# Nanobody design against a Streptomycetaceae single-stranded DNA-binding protein

Target, single-stranded DNA-binding protein from Streptomycetaceae: MAVNGTQVTVIGNVATEVTYALTPGGVPVANFRLASTERRFDRAREVWVDGETQWLTVTAWRSLAGHLIDSLAKGDPVVVSGRLRVREWAEGEVKRSRVEIDARSVGHDLSRGTSRFSWAAGGRGGVPEEAGGGAGVAFGEAVPGWIVDALRGRRAAAGGDGPAAEGESGGDT

Starting nanobody, numbered sequentially along the chain: QLQLVESGGGLVQAGGSMRLSCAASRNIYDFMMGWHRQAPGKQRELVAKILFGNPSYADSVKGRFTISRDNTKNTVYLQMNSLKVEDTAVYYCAATDAETESTYWGQGTQVTVSS

Computed backbone of the complex, before any changes:
Amino acid sequence: MAVNGTQVTVIGNVATEVTYALTPGGVPVANFRLASTERRFDRAREVWVDGETQWLTVTAWRSLAGHLIDSLAKGDPVVVSGRLRVREWAEGEVKRSRVEIDARSVGHDLSRGTSRFSWAAGGRGGVPEEAGGGAGVAFGEAVPGWIVDALRGRRAAAGGDGPAAEGESGGDT
Amino acid sequence: QLQLVESGGGLVQAGGSMRLSCAASRNIYDFMMGWHRQAPGKQRELVAKILFGNPSYADSVKGRFTISRDNTKNTVYLQMNSLKVEDTAVYYCAATDAETESTYWGQGTQVTVSS
Repeated sequence: MAVNGTQVTVIGNVATEVTYALTPGGVPVANFRLASTERRFDRAREVWVDGETQWLTVTAWRSLAGHLIDSLAKGDPVVVSGRLRVREWAEGEVKRSRVEIDARSVGHDLSRGTSRFSWAAGGRGGVPEEAGGGAGVAFGEAVPGWIVDALRGRRAAAGGDGPAAEGESGGDT
Repeated sequence: QLQLVESGGGLVQAGGSMRLSCAASRNIYDFMMGWHRQAPGKQRELVAKILFGNPSYADSVKGRFTISRDNTKNTVYLQMNSLKVEDTAVYYCAATDAETESTYWGQGTQVTVSS
């Protein structure tokens, strides 16, 4: 369904710690600053160069607010989609304005690195029960043993003996 | 308040190299650090900036200048190579706070490139 307002997608880096609070009505809200640097092509030099940095406040509500504070750190590359707003206020005699996004979705920008996903509590029932205590990585459908062995071989001997590092990504990081 | 002090400027022949330093009075990890310059009679212009290890450069210096930082020394550097007479200016260190968008400036250091 279409709604009023400007919908945007912005790519950038988390520039501040994520803050988390409850409104007077008990609704979770989280905020962070996003830095987005424009890239442009320099035809004379035939290379891409960086331009101005745009600063935005990202605001998230309810469950997304909790997921952000559990997931993001300063510097993380992210993609943010949501509704654009401009907020204005006064600080003494100076009028200020700030570009904000009411986020619908936020994710790590995987073109810039890797990320580890976990379902929200109560989602698909948490970790799969077949793995006794959740020590391993759950792949949904049964994963062929040769794939599991190959992943372990990257971290240890080719015997495929140990569990995937702590949660499969244990030798990760 | 964040204080910034530039050093390393001076006289250099065209084609030469020079390294500017900017010492900060406290940790600079959370700031977008940058170098600007102002030639006589001209407006101050951005030369280079760096945020979380991501540098960017003005078109006129790309490929010749390199910005870097050492967070353990709270210092930002500008390595300037293949200097041209047009690079003659006062060079200023700048730090922009991501939360407030306020910019702090150093006093500047003169760079003079002779032909």

All structures here are computed rather than measured, so every effect on binding is a prediction.

## Design 1: A98P

Binder A98, in CDR3, rests against target A15 and W55, and its backbone hydrogen bonds to target R33. After A98P, the binder is predicted to bind tighter, and the change is kept.

Proline preserves these contacts, and its ring may stiffen the loop in a shape that already fits. Elsewhere, binder K49 gains a hydrogen bond to target T37 but loses one to target G51, binder E45 forms a salt bridge with target R45, and binder M32 and S56 give up some packing.

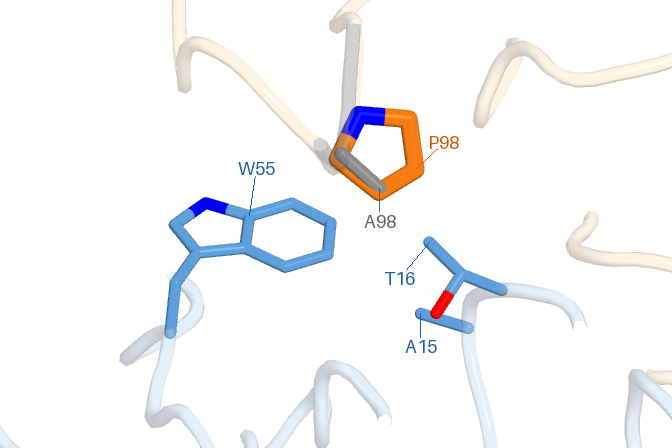
A98P beside target A15, T16 and W55, with the old side chain gray, the new one orange and target residues blue. Dashes in these pictures mark polar contacts in a single prediction; some don't hold up in repeat predictions, and the text doesn't count them.

## Design 2: E101R

Binder E101, in CDR3, forms a salt bridge with target R33 and leans on target W55. With E101R, the binder's predicted hold on the target loosens sharply, and the change is dropped.

No reliable bound structure emerges. Reversing the charge probably breaks the salt bridge and sets two arginines against each other.

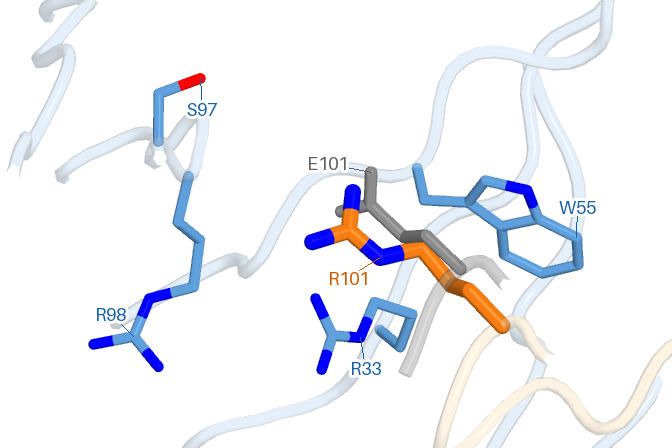
E101R with target R33, W55, S97 and R98.

## Design 3: P98D

Binder P98 lies against target A15 and W55, with a backbone hydrogen bond to target R33. The computed outcome of P98D for engagement of the target is a large loss, so proline stays.

The variant cannot be placed with confidence. Aspartate plausibly costs the loop its rigidity and puts a charge against a nonpolar patch.

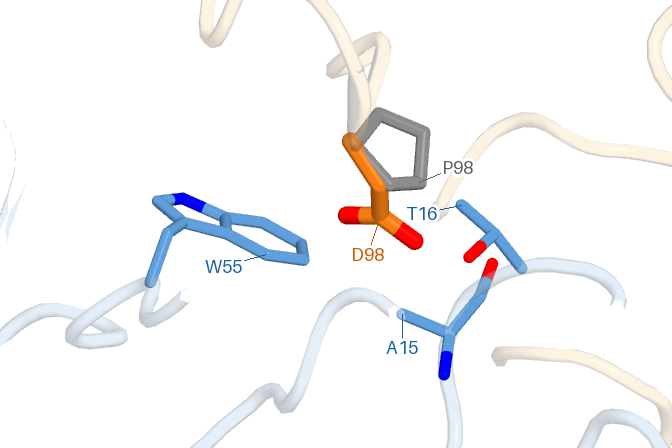
P98D overlaid on the earlier design's pose, with target A15, T16 and W55.

## Design 4: N54R/P98Q/T100R/E101N

In CDR2, binder N54 hydrogen bonds to the backbone of target G75. In CDR3, P98 sits on target A15 and W55, T100 grazes target R98, and E101 pairs with target R33. Set against the best design so far, this variant has far inferior predicted binding and is discarded.

Its contacts are uncertain. Adding positive charge and removing an acid near target arginines may hurt, but no single change can be blamed.

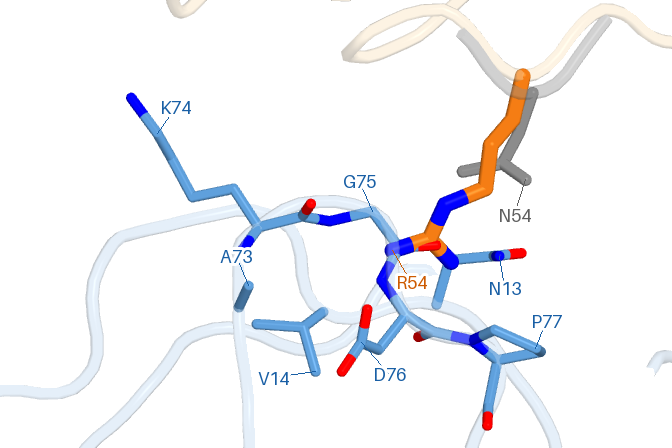
N54R overlaid on the earlier design's pose, near target N13, K74, G75 and D76.

## Design 5: M32L/N54T/T96V/E99W

Binder M32 (CDR1) and T96 (CDR3) touch target W55, and binder N54 bonds to target G75. Binder E99 meets target T16 and, through its backbone, target R98. Carrying these changes, the binder is severely impaired in modeled binding, and the set is rejected.

No dependable complex results. Tryptophan may be too bulky at position 99, though the other changes could contribute.

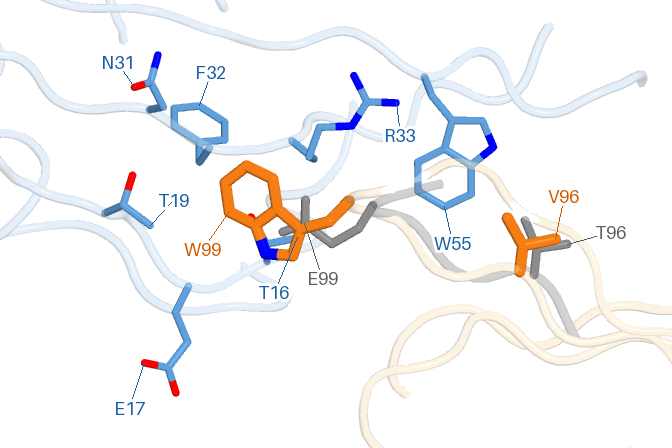
E99W and T96V near target T16, E17, R33 and W55.

## Design 6: T96S

Binder T96 sits against the ring of target W55. After T96S, the binder is expected to bind about as before, and threonine stays.

Serine, a methyl group smaller, only brushes that ring. Binder M32 gains contact with target T53, while binder S56 loses a hydrogen bond to target D50. These small shifts may roughly cancel.

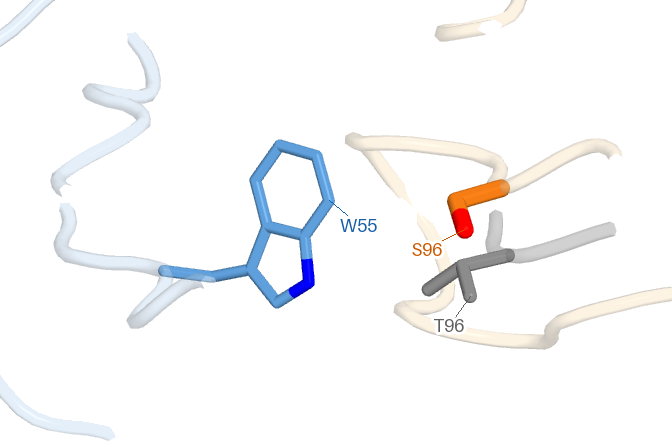
T96S beside target W55.

## Design 7: D30T/F52Y/S56P/E101R

Binder D30 (CDR1) and E101 form salt bridges with target K74 and R33, respectively. In CDR2, F52 covers target A15, K74 and G75, and S56 hydrogen bonds to target D50. With these changes, the modeled hold loosens greatly, and the set is dropped.

The binding arrangement is unresolved. E101R is damaging alone and could explain the result, leaving the other changes hard to judge.

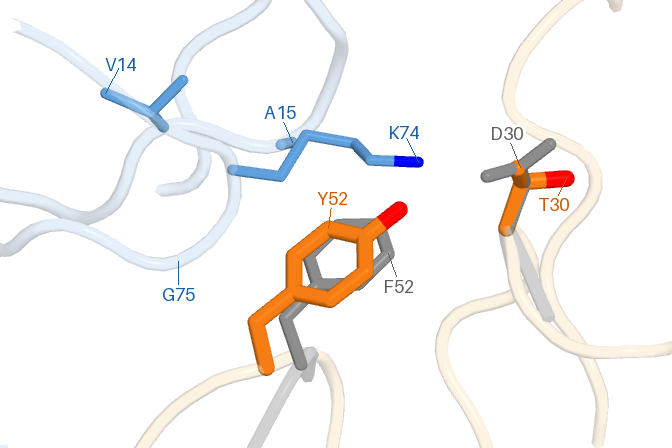
F52Y and D30T overlaid on the earlier design's pose, with target V14, A15, K74 and G75.

## Design 8: M32V/L51Y/F52Y/N54D

Binder M32 touches target W55. In CDR2, L51 and F52 share target A15, F52 also reaches target K74 and G75, and N54 bonds to that glycine's backbone. The predicted outcome is a large loss of engagement, and the set is not kept.

There is no trustworthy structure to inspect. Two tyrosines may crowd the surface around target A15, but their effect is not isolated.

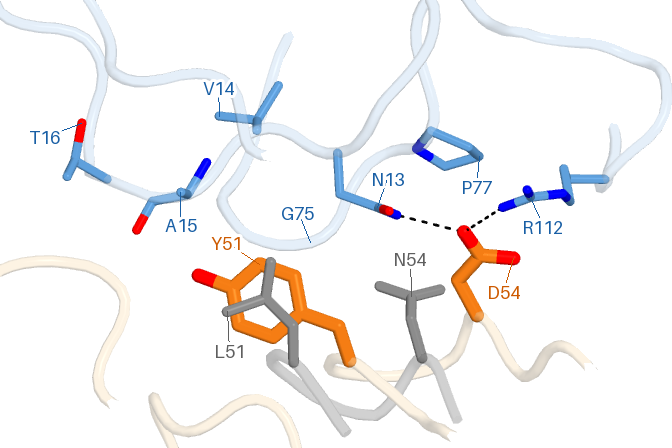
L51Y and N54D near target N13, A15, G75 and R112.

## Design 9: Y29F/F52S/S56G/P98I

Binder Y29 (CDR1) and F52 both lean on target K74, binder S56 bonds to target D50, and binder P98 contacts target A15 and W55. Compared with the best design so far, the variant's computed binding is far inferior, so it is set aside.

Its placement is uncertain. Removing a proline and adding a glycine may leave the loops too flexible.

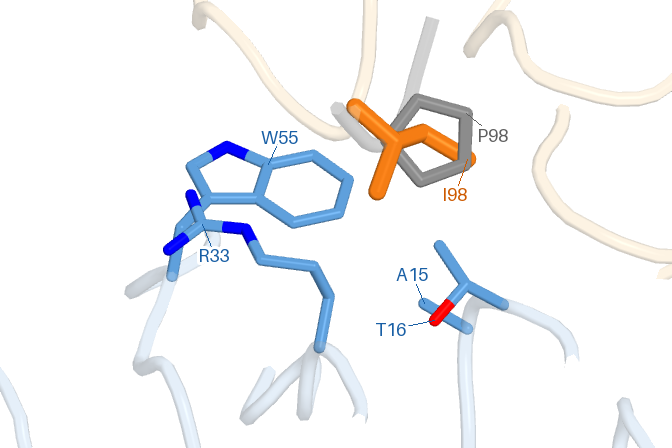
P98I with target A15, T16, R33 and W55.

## Design 10: F52G/S56T/T96V/T103K

Binder F52 covers target A15, K74 and G75, binder S56 bonds to target D50, and binder T96 touches target W55. T103, in CDR3, has no lasting contact. Carrying these changes, the binder is improved in predicted binding, and all four go forward.

V96 keeps the tryptophan contact, G52 and T56 only graze target K74 and D50, respectively, and K103 finds no steady partner. Binder Y29 gains hydrogen bonds to target E17 and K74, and binder L51 now reaches that lysine. Binder K49 loses its packing with target T37 and its bond to target T53.

Removing the phenyl ring may let neighboring residues settle closer, and nonpolar valine may suit tryptophan, but the credit cannot be divided.

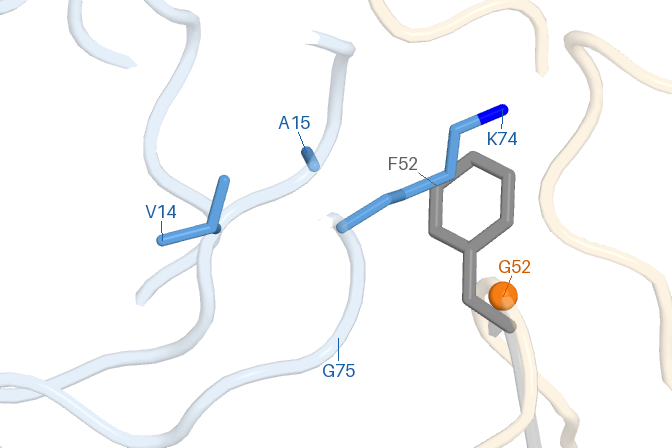
F52G with target V14, A15, K74 and G75.

## Design 11: Y29E

Binder Y29 hydrogen bonds to target E17 and, through its backbone, to target K74. After Y29E, the binder is predicted to bind much as before, and tyrosine stays.

Glutamate keeps the backbone bond but not the one to target E17, and binder L51 loses touch with target G75. The tyrosine side chain therefore seems dispensable.

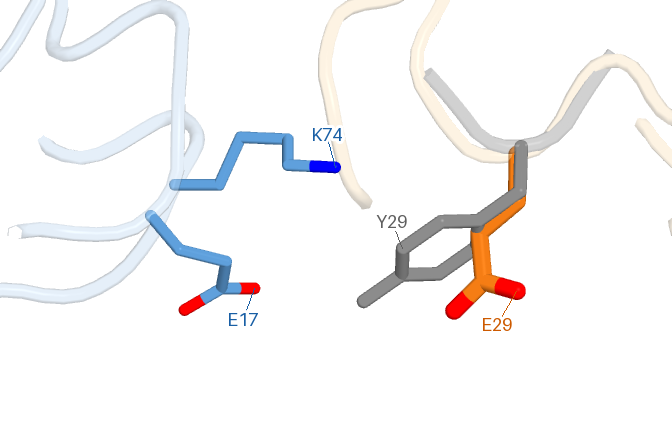
Y29E with target E17 and K74.

## Design 12: K49R/N54Q/V96L/P98N

In CDR2, K49 hydrogen bonds to target T37 and pairs with target D50, while N54 bonds to target G75. Binder V96 and P98 both rest on target W55. With these changes, the computed hold loosens drastically, and none is kept.

No convincing complex is found. Longer side chains may fit poorly, and replacing proline may again relax CDR3.

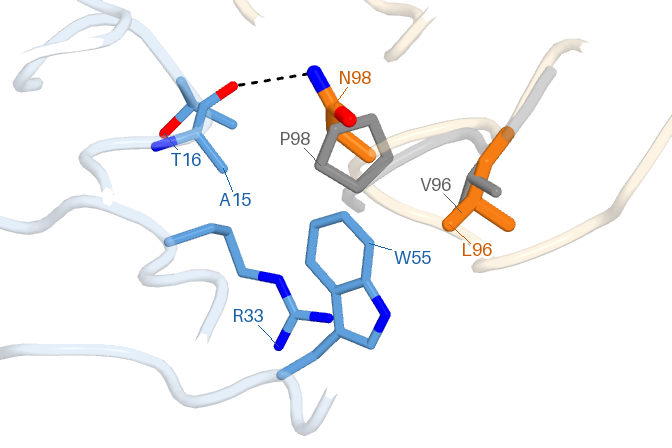
P98N and V96L with target A15, T16, R33 and W55.

## Design 13: G53E/V96I/P98Q/E99D

Binder G53, in CDR2, skims target K74. Binder V96 and P98 contact target W55, and binder E99 meets target T16 and R98. The modeled outcome for engagement is a large loss, and the set is discarded.

The new contacts cannot be established. Losing proline is a plausible cause, shared with earlier variants, but it is not isolated here.

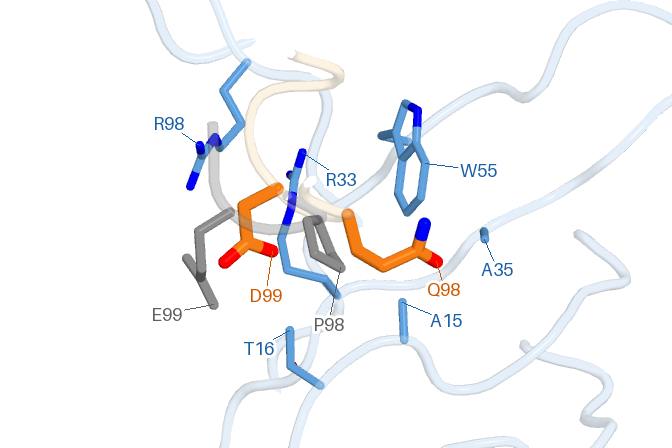
E99D and P98Q overlaid on the earlier design's pose, near target T16, R33, W55 and R98.

## Design 14: L51H

Binder L51 nestles against target A15, K74 and G75. Set against the best design so far, L51H is far inferior in predicted binding, so leucine stays.

The variant has no reliable placement. A flat, polar histidine ring probably substitutes poorly for leucine's hydrophobic packing.

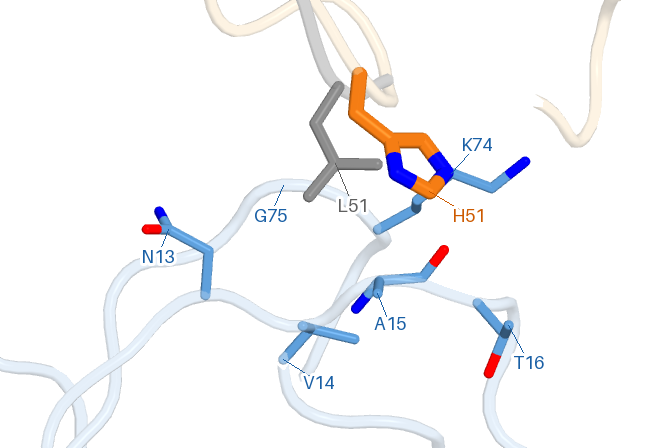
L51H overlaid on the earlier design's pose, near target A15, K74 and G75.

## Design 15: P55I

Binder P55, in CDR2, makes no persistent contact with the target. Carrying P55I, the binder is improved in computed binding, and the change is kept.

Isoleucine has no steady contact either, and target G75 loses both its packing with binder L51 and its hydrogen bond from binder N54. The contacts do not explain the gain, which might come from an altered loop shape.

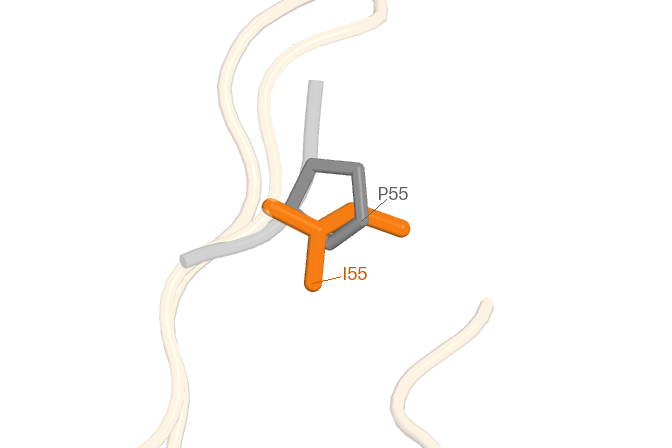
P55I, with no target residue close enough to be drawn.

## Design 16: Y29F/L51N/N54G/T56P

Binder Y29 bonds to target E17 and K74, and binder L51 lies against target A15 and K74. Binder N54 rests on target G75, and binder T56 brushes target D50. After these changes, the binder is expected to bind much more loosely, and the set is dropped.

F29 still touches both partners but lacks the hydroxyl to bond with target E17. N51 trades packing for a hydrogen bond to the backbone of target A15. G54 only skims target N13 and R112, P56 has no steady contact, and binder E99 leaves target T16. Lost leucine packing is a likely contributor, consistent with L51H.

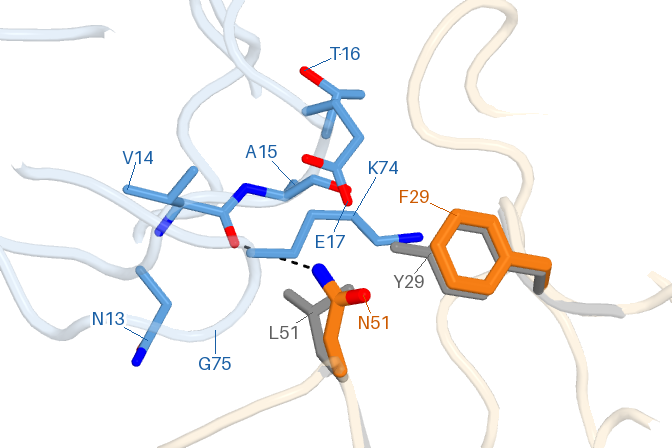
L51N and Y29F near target A15, E17, K74 and G75.

## Design 17: E101L

Binder E101 pairs with target R33 and lies against target W55. With E101L, the predicted hold loosens greatly, and glutamate stays.

Leucine keeps the tryptophan contact but cannot form the salt bridge. Together with E101R, this suggests that the position needs its negative charge and that packing alone is not enough.

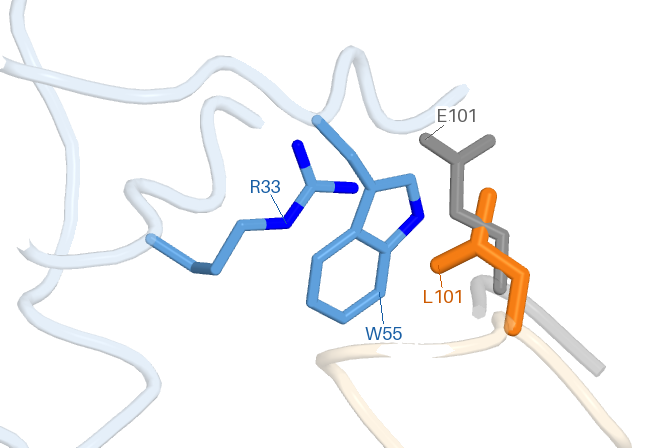
E101L with target R33 and W55.

## Best design overall

Design 15 is the best overall. It carries F52G/P55I/S56T/T96V/A98P/T103K and is predicted to bind far better than the starting nanobody.

Final sequence: QLQLVESGGGLVQAGGSMRLSCAASRNIYDFMMGWHRQAPGKQRELVAKILGGNITYADSVKGRFTISRDNTKNTVYLQMNSLKVEDTAVYYCAAVDPETESKYWGQGTQVTVSS

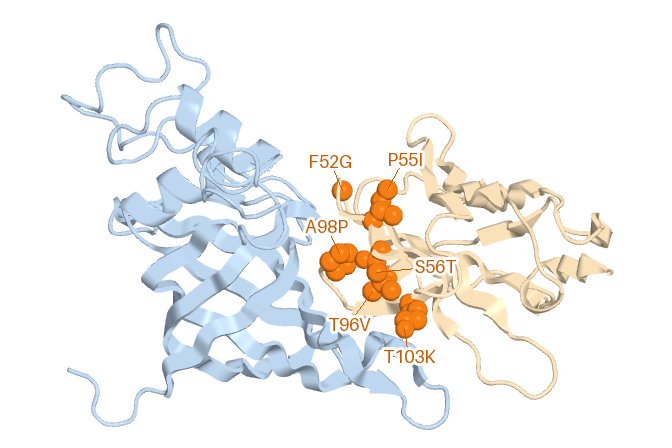
The whole final complex, with the target pale blue, the binder pale orange and side chains that differ from the start as orange spheres.

## What the target wants from a binder

The predictions favor a binder that surrounds target W55 with nonpolar contacts, here from M32, V96 and P98, while offering an acid to target R33. Single changes most clearly support a rigid proline at binder position 98, glutamate at 101, and a hydrophobic leucine at 51 against target A15 and K74. Binder D30, K49 and D59 add salt bridges to target K74, D50 and R39, respectively, though none is tested alone.

The predictions also prefer isoleucine to proline at binder position 55, and support glycine at 52 only as part of a combination. Glutamate at 29 and serine at 96 appear tolerated. The changes to avoid are removing or reversing the charge at 101, putting a polar side chain at 51, and replacing the proline at 98.